# Nanobody substitutions against a putative acetyltransferase

The target is a putative acetyltransferase from Nitrincola.

Target sequence: MAGLPSVRRMVLQDLVSVVEIQAMCYTEVVLESIESLASKLAVSPETCFVACEGEKVVGYLLALPWTSSAPPELNRVNDQACKEPDCVYLHDLAVSPYARKTGAGQLLVRQFLTTSEEFGFSRATLTAVQGSQAYWQRYGFCPVTPSDTLKRKLASYGEEAVFMKYGD

Starting nanobody, numbered sequentially rather than by an antibody scheme: QVQLQESGGGLVQAGGSLRLSCAASGSTSNIGIMGWYRQAPGKEREFVAAIIRSGYTDYADSVKGRFTISRDNAKNTVYLQMNSLKPEDTAVYYCAVFVETRPPRHYWGQGTQVTVSS

In silico complex, binder last:
């Protein structure tokens, strides 16, 4: 068994590995560009992480301070910080298929939740897609009943998209 | 395919400066990240600096404040300005580009030697 994964802050060079993992994990969806990913990293480097086995990046989590009322737009360059954030939004989490069952995903989620508390926000949010709601419920996320505005934003994420909150 | 041509290496005394250049040619429309790595004798290749098309940069801690990466998108060329050089900066410096094809691809230059004498 390879050594236990560790978690550290993401840096720009990690985006090579992020794109590679994304390509392995999301075969039927539009992938985010380097520019889109880098814009989120640049806005909030303190909330973006990688999981590593030794020097090899095997998983990643992208998150940013945001409003708890709705998710950011998909595959958009975010060149401005959210003006009045009240949560940390989990934008993306993926683990290499070759590193599943190593605990990397759990370590990344725990780091995200710890960081959200350290920022002083009472809540974290995400958009669960492709039937992943039960996975996130295990971490304490609960579905949000969407307003009409939120329903329209969620449509771009797919028919099964559910906006979820952790905390209050 | 992408071809990379590095230049600007050489011998320099500690405290001196060098500027490395790397020109990319071929199928260059999807180059997302350009960067520099280095490998000292007996050590593993390590990250030095990277830059994306919009100009966002990142640096290894060991070179921050001394090295500056830049790119000319029209010429598909990345530069590394190396100031206040130390003997510890002695290494072969490799240009690298990351191309956003599916699957994504890395391309590496052959490297250029930088030697910093005390």
């Amino acid at each position: 068994m390879a050594g236990l994964p560790s978690v550290r802050r993401m840096v720009l060079q990690d985006l090579v590995s992020v794109v590679e993992i994304q390509a392995m994990c999301y075969t039927e969806v539009v992938l985010e560009s380097i520019e889109s990913l880098a814009s989120k990293l640049a806005v909030s480097p303190e909330t973006c992480f990688v999981a590593c086995e030794g020097e090899k990046v095997v998983g990643y989590l992208l998150a940013l301070p945001w409003t708890s009322s709705a998710p950011p737009e998909l595959n958009r360059v975010n060149d401005q910080a959210c003006k009045e954030p009240d949560c940390v939004y989990l934008h993306d989490l993926a683990v290499s298929p070759y590193a599943r069952k190593t605990g990397a995903g759990q370590l990344l989620v725990r780091q995200f939740l710890t960081t959200s508390e350290e920022f002083g926000f009472s809540r974290a949010t995400l958009t669960a897609v492709q039937g992943s709601q039960a996975y996130w419920q295990r971490y304490g996320f609960c579905p949000v009943t969407p307003s009409d505005t939120l329903k329209r934003k969620l449509a771009s994420y797919g028919e099964e998209a559910v906006f979820m909150k952790y905390g209050d | 395919q992408v071809q990379l041509q590095e230049s600007g290496g050489g011998l320099v005394q500690a405290g001196g400066s060098l500027r490395l250049s790397c020109a990319a040619s071929g199928s260059t429309s999807n180059i997302g990240i350009m960067g520099w790595y280095r490998q000292a004798p007996g050590k593993e290749r390590e990250f030095v600096a990277a830059i994306i098309r919009s100009g966002y940069t990142d640096y290894a801690d060991s070179v921050k404040g001394r090295f500056t990466i830049s790119r000319d998108n029209a010429k598909n060329t990345v530069y590394l300005q190396m100031n206040s050089l130390k003997p510890e900066d002695t290494a072969v410096y490799y240009c690298a580009v990351f191309v956003e094809t599916r699957p994504p691809r890395h391309y590496w230059g052959q490297g250029t030697q930088v030697t910093v004498s005390s």

All structures and outcomes here are computed predictions, not measurements.

## CDR2 against target L12, Q13 and E35

The first design changes D to S at position 58 in CDR2, and it ranks better than the start. Aspartate hydrogen-bonds to the backbone of target L12 and rests against that leucine. Serine keeps the packing but bonds to target Q13 instead, while binder F98 gains contact with target E20. A small neutral group may suit the leucine's surroundings better than a charge. This becomes the template, the best design so far, on which further substitutions are made.

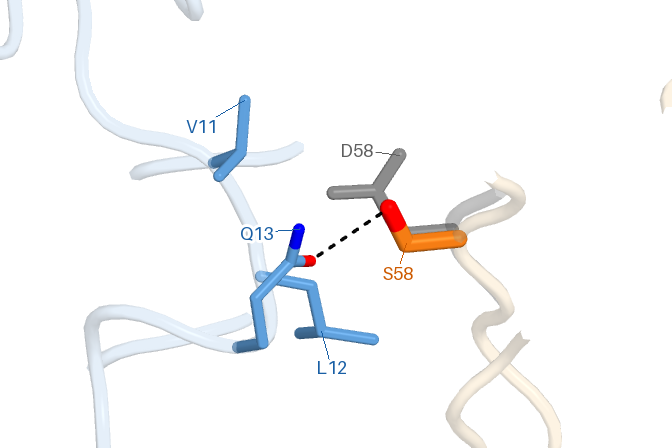
D to S at position 58 beside target V11, L12 and Q13, with the old side chain gray, the new one orange and target residues blue. The close-ups each come from a single predicted structure, whose polar contacts are dashed; the text follows the consensus of the predictions, so the two can differ.

Changing S to T at position 54 is inferior by the score. Serine hydrogen-bonds to target E35 through both backbone and side chain, whereas threonine only leans against it. Binder R53 trades its backbone bond to E35 for a salt bridge, and binder E100 ends up near that like-charged glutamate. The added methyl group probably disturbs how the loop holds E35.

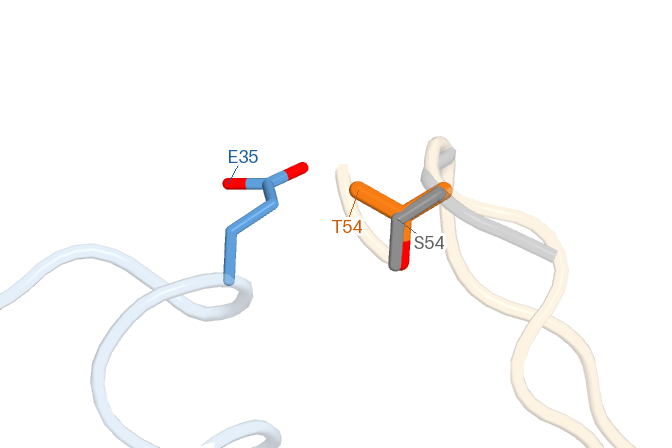
S to T at position 54, with target E35.

Combining R to K at position 53 with S to V at position 58 ranks far worse. In the template, the binder's R53 backbone bonds to target E35, and its S58 to target Q13. Valine has no hydroxyl for the latter bond, but the complex cannot be modelled reliably, and neither substitution can be blamed alone.

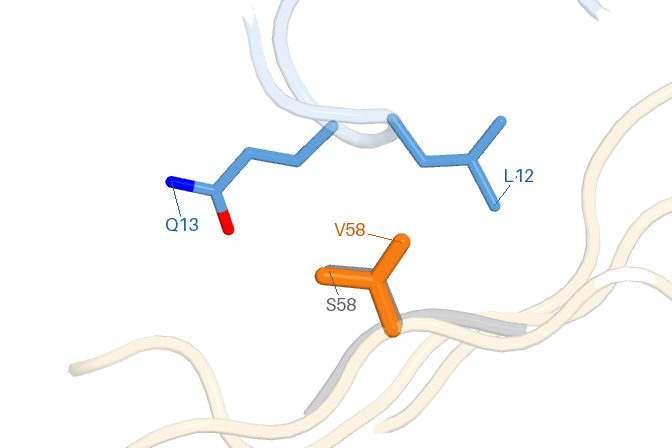
S to V at position 58, with target L12 and Q13.

## Around target V16, L31 and I34

With I to M at position 33 in CDR1 and A to N at position 50 in CDR2, the design ranks about level with the template. Methionine keeps isoleucine's contact with target I34 and also reaches V16, while asparagine, like alanine, only grazes the target. Binder Y56 gains target A38, but binder I52 loses target L12 and the bond to target Q13 disappears. Gains and losses may cancel, and neither substitution is kept.

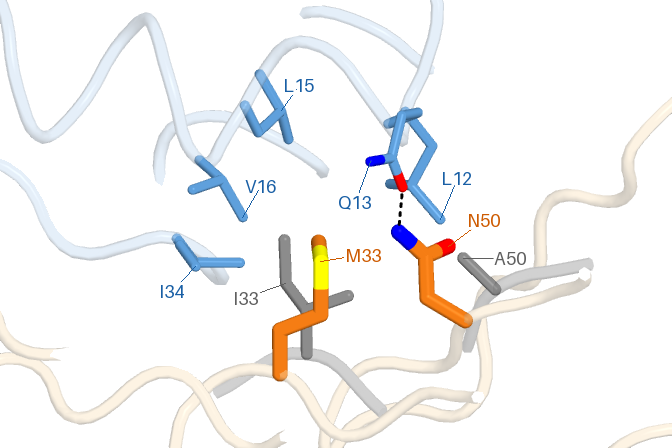
I to M at position 33 and A to N at position 50, with target L12, Q13, L15, V16 and I34.

A design pairing A to T at position 50 with R to K at position 102 in CDR3 is expected to be a weaker binder. Threonine sits more closely against target L12 and Q13 than alanine does, but lysine gives up arginine's contact with target L31. That loss may outweigh the added packing, though the two effects are not separated.

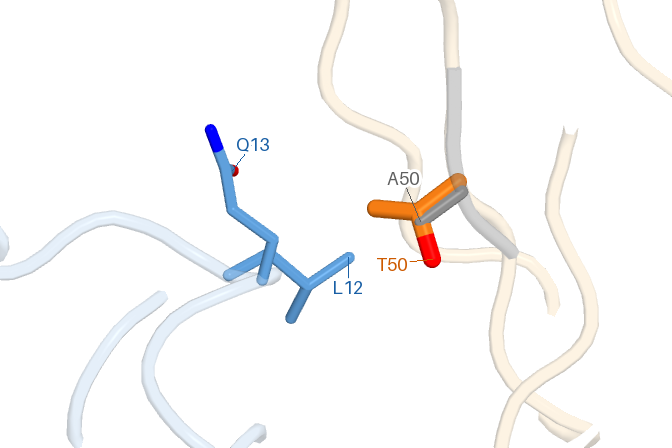
A to T at position 50, with target L12 and Q13.

On its own, I to T at position 33 ranks far worse. Isoleucine lies against target I34, and the variant has no dependable placement. Since methionine is tolerated here, a reasonable inference is that threonine is too small or too polar for this hydrophobic patch.

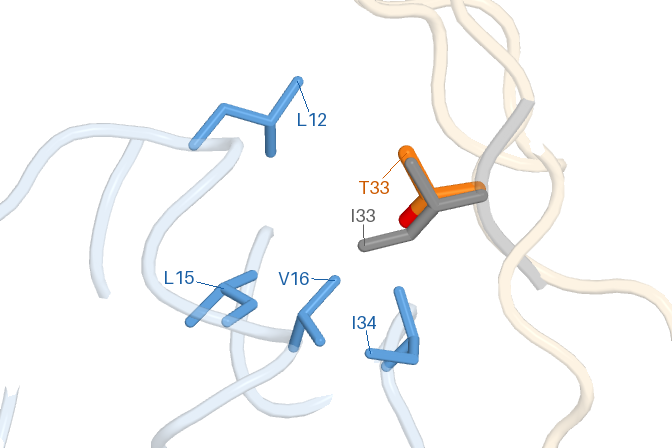
I to T at position 33, overlaid on the template's pose, with target L12, L15, V16 and I34.

Substituting E to F at position 100 in CDR3 is far inferior by the score. Glutamate touches target I34 and hydrogen-bonds to its backbone. Phenylalanine's ring cannot make that bond and needs more room, which may explain the drop, although the new binding arrangement is too uncertain to inspect.

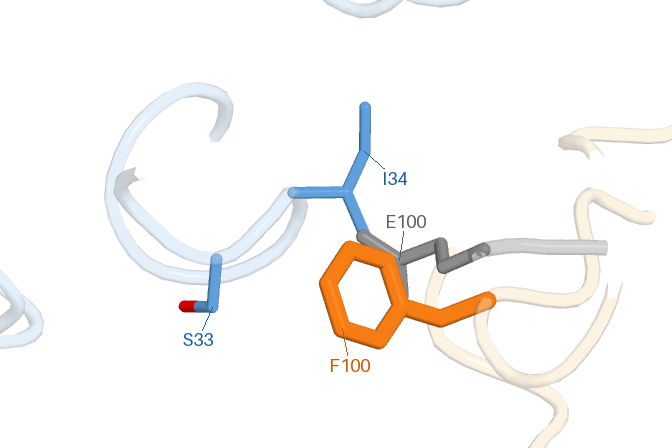
E to F at position 100, with target S33 and I34.

The design with G to S at position 32 in CDR1 ranks worse. Glycine only brushes target I34 and serine makes fuller contact, so the contacts do not explain the result. The loop may depend on glycine's backbone freedom.

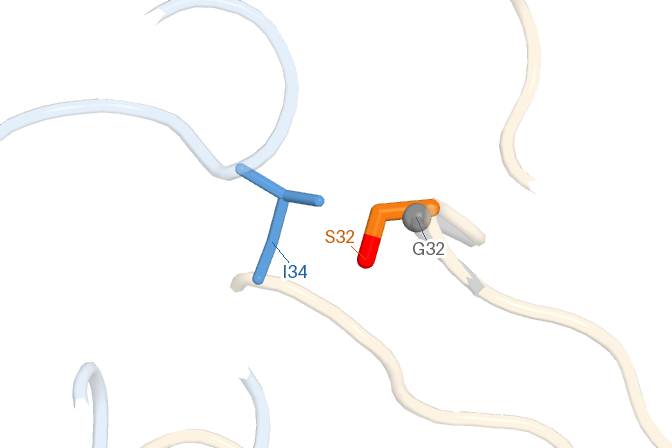
G to S at position 32, with target I34.

## The surface around target L12

Going from S to T at position 58 is expected to give a much weaker binder. Serine fits against target L12 and bonds to Q13, while the variant yields no trustworthy complex. Threonine retains a hydroxyl, so its branch near the backbone is the likelier problem. The valine tried earlier shares that shape.

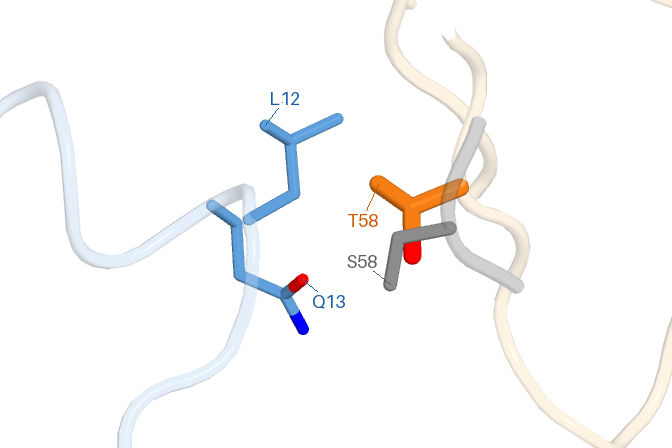
S to T at position 58, with target L12 and Q13.

Changing Y to M at position 56 in CDR2 is superior by the score. In the template, tyrosine rests only on target A42, whereas methionine reaches target L12, A38 and A42. A flexible nonpolar chain seems to follow this helical surface better than a rigid ring. M56 joins S58 in the template.

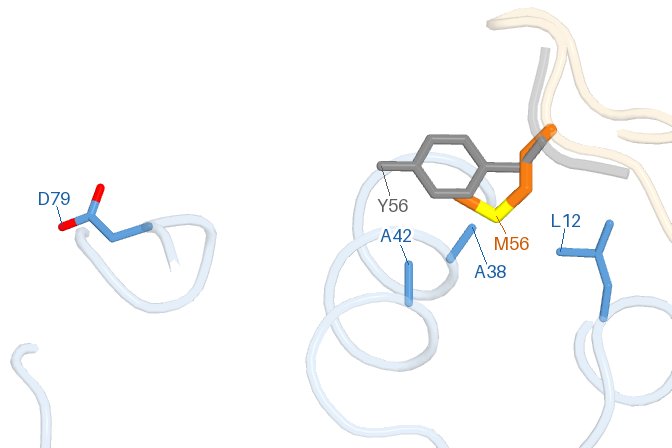
Y to M at position 56, with target L12, A38, A42 and D79.

Against this template, I to H at position 33 ranks far worse. Isoleucine now only skims target L12, Q13 and V16. Histidine presses against V16, and binder R102 gains a bond to the backbone of target Y26, so the contacts alone do not account for the drop. As with threonine, polarity in a hydrophobic spot is a plausible cause.

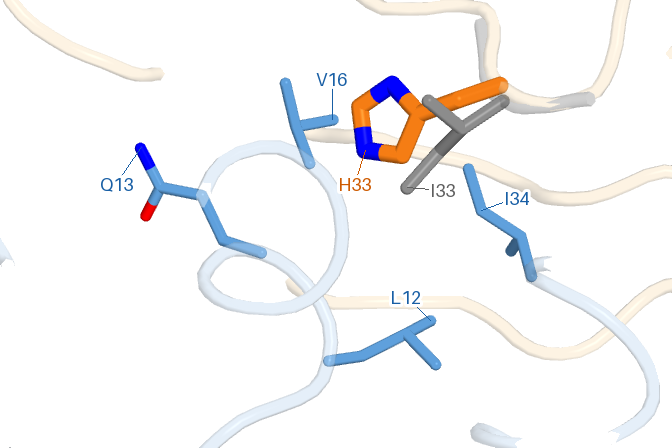
I to H at position 33, with target L12, Q13, V16 and I34.

## Target I34, E35 and their neighbors

Making S to G at position 54 together with T to I at position 57 is far inferior by the score. Binder residue 57 hardly meets target L12 in either form. Glycine loses both of serine's bonds to target E35, binder R53 again swaps its backbone bond for a salt bridge, and binder E100 sits close to E35. The resemblance to T54 points toward position 54, without clearing position 57.

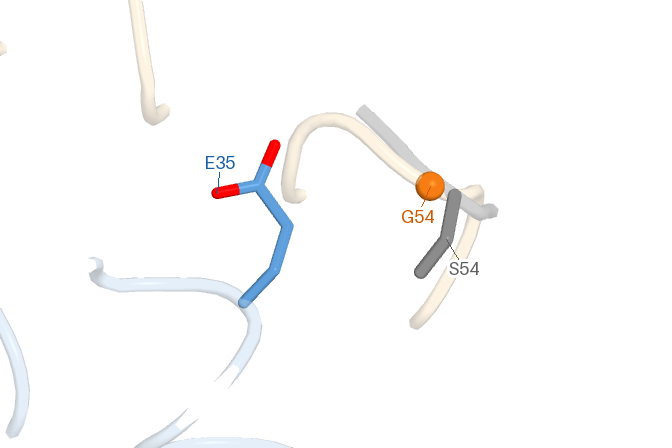
S to G at position 54, with target E35.

The design carrying I to W at position 52 and F to W at position 98 is expected to be a much weaker binder. In the template, binder I52 contacts target L12, I34 and E35, and binder F98 covers target V16, V19, E20 and I34. Two tryptophans may overfill this central region, but there is no reliable model to confirm it.

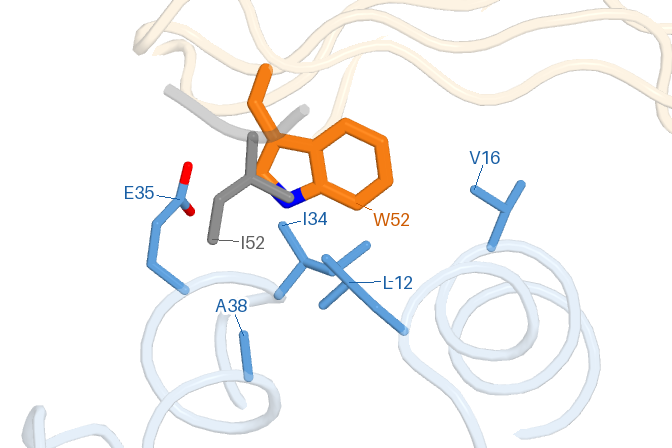
I to W at position 52, with target L12, V16, I34, E35 and A38.

Pairing I to M at position 33 with F to Y at position 98 is roughly equivalent by the score. Methionine spreads over target L12, Q13, V16 and I34. Tyrosine keeps phenylalanine's hydrophobic partners but loses target E20, and binder P104 loses target A23. The pair appears tolerated without net benefit, so the template stays.

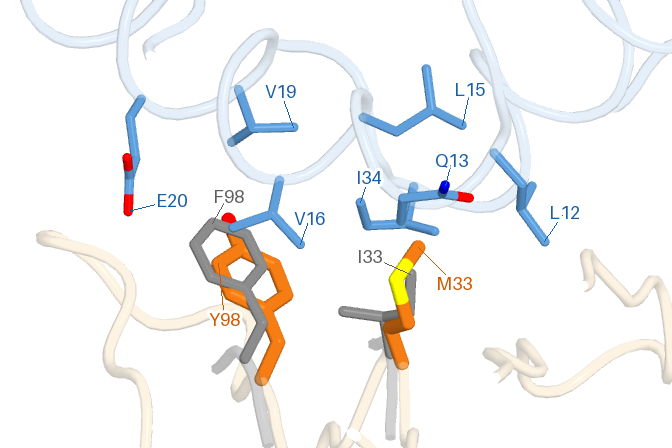
I to M at position 33 and F to Y at position 98, with target L12, Q13, L15, V16, V19, E20 and I34.

With S to R at position 54, the ranking is essentially unchanged. Arginine keeps the backbone bond to target E35, replaces serine's side-chain bond with salt bridges to target E35 and D79, and touches target V77. Unlike threonine and glycine, it preserves the loop's backbone bonds, which suggests that these matter more than added charge pairs. The template retains serine.

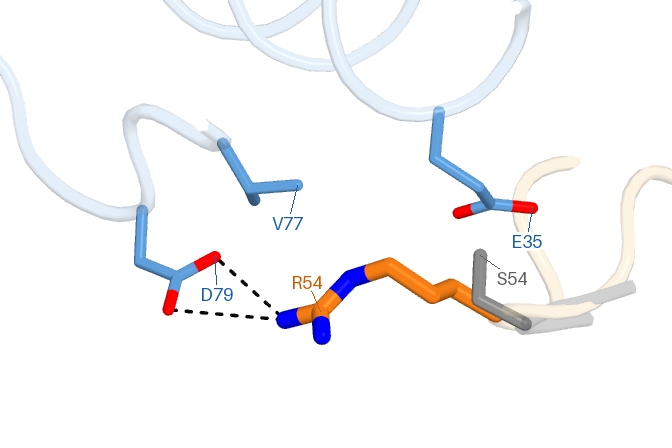
S to R at position 54, with target E35, V77 and D79.

## CDR3 along the target helix at V16 and E20

Changing H to I at position 106 ranks about the same as the template. Histidine touches target V16 and hydrogen-bonds to E20, while isoleucine makes no lasting contact. Elsewhere, binder I33 picks up target L15. Histidine's contacts seem dispensable, but the substitution is not carried forward.

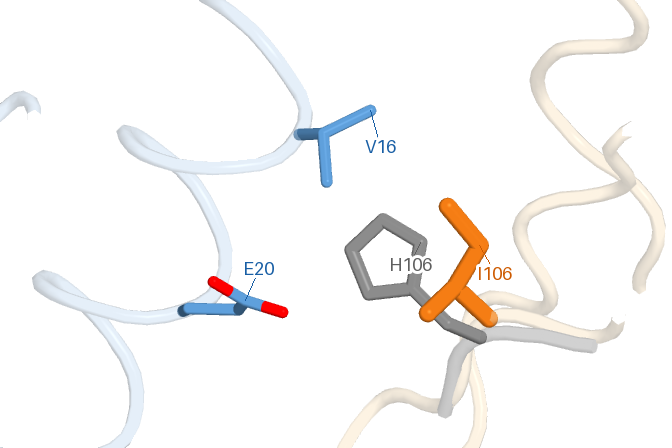
H to I at position 106, with target V16 and E20.

A design with P to R at position 103 and H to Q at position 106 is expected to be a stronger binder. Neither proline nor arginine at 103 steadily touches the target, and glutamine keeps target V16 while dropping the bond to E20. Binder R102, however, gains hydrogen bonds to the backbone of target loop residues Y26 and T27, and binder I33 contacts target L15. Removing proline may let CDR3 settle differently, although neither substitution is tested alone. Both are kept.

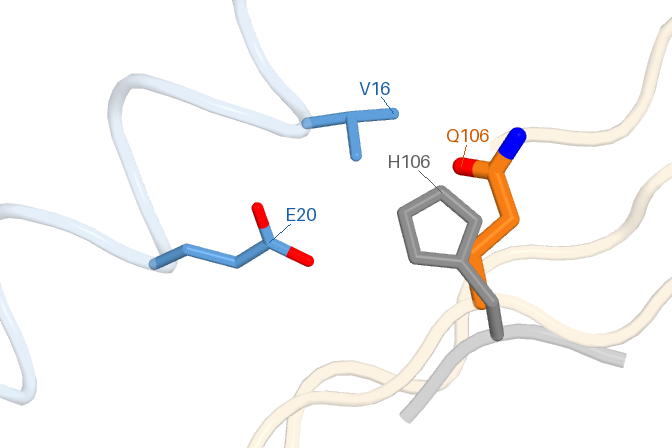
H to Q at position 106, with target V16 and E20.

## The whole interface

The best design overall carries M56, S58, R103 and Q106. It ranks far better than the start, and its interface is predicted with confidence.

Final sequence: QVQLQESGGGLVQAGGSLRLSCAASGSTSNIGIMGWYRQAPGKEREFVAAIIRSGMTSYADSVKGRFTISRDNAKNTVYLQMNSLKPEDTAVYYCAVFVETRRPRQYWGQGTQVTVSS

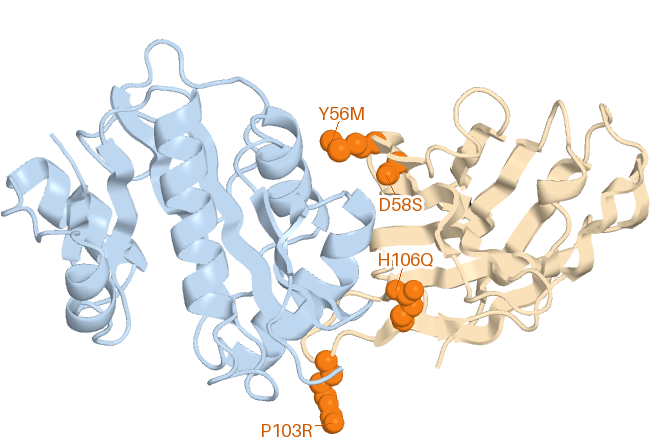
The final complex, with the target pale blue, the binder pale orange and side chains that differ from the start as orange spheres.

The predictions favor a hydrophobic center of moderate bulk, with binder I33, I52 and F98 covering target L12, L15, V16, V19 and I34. Beside it, they prefer flexible methionine at binder position 56, against target L12, A38 and A42, and small, unbranched serine at 58, bonding to target Q13.

The favored polar contacts largely involve backbone atoms. The binder's main chain at 53 and 54 holds target E35, binder E100 bonds to the backbone of target I34, and binder R102 to that of target Y26 and T27. Binder position 106 appears more forgiving.

In the binder, the predictions argue against polar residues at 33, serine at 32, threonine at 54 or 58, and phenylalanine at 100. Glycine at 54 and tryptophans at 52 and 98 also look unfavorable, though only as parts of paired substitutions. Extra contacts alone do not reliably improve predicted binding to this target.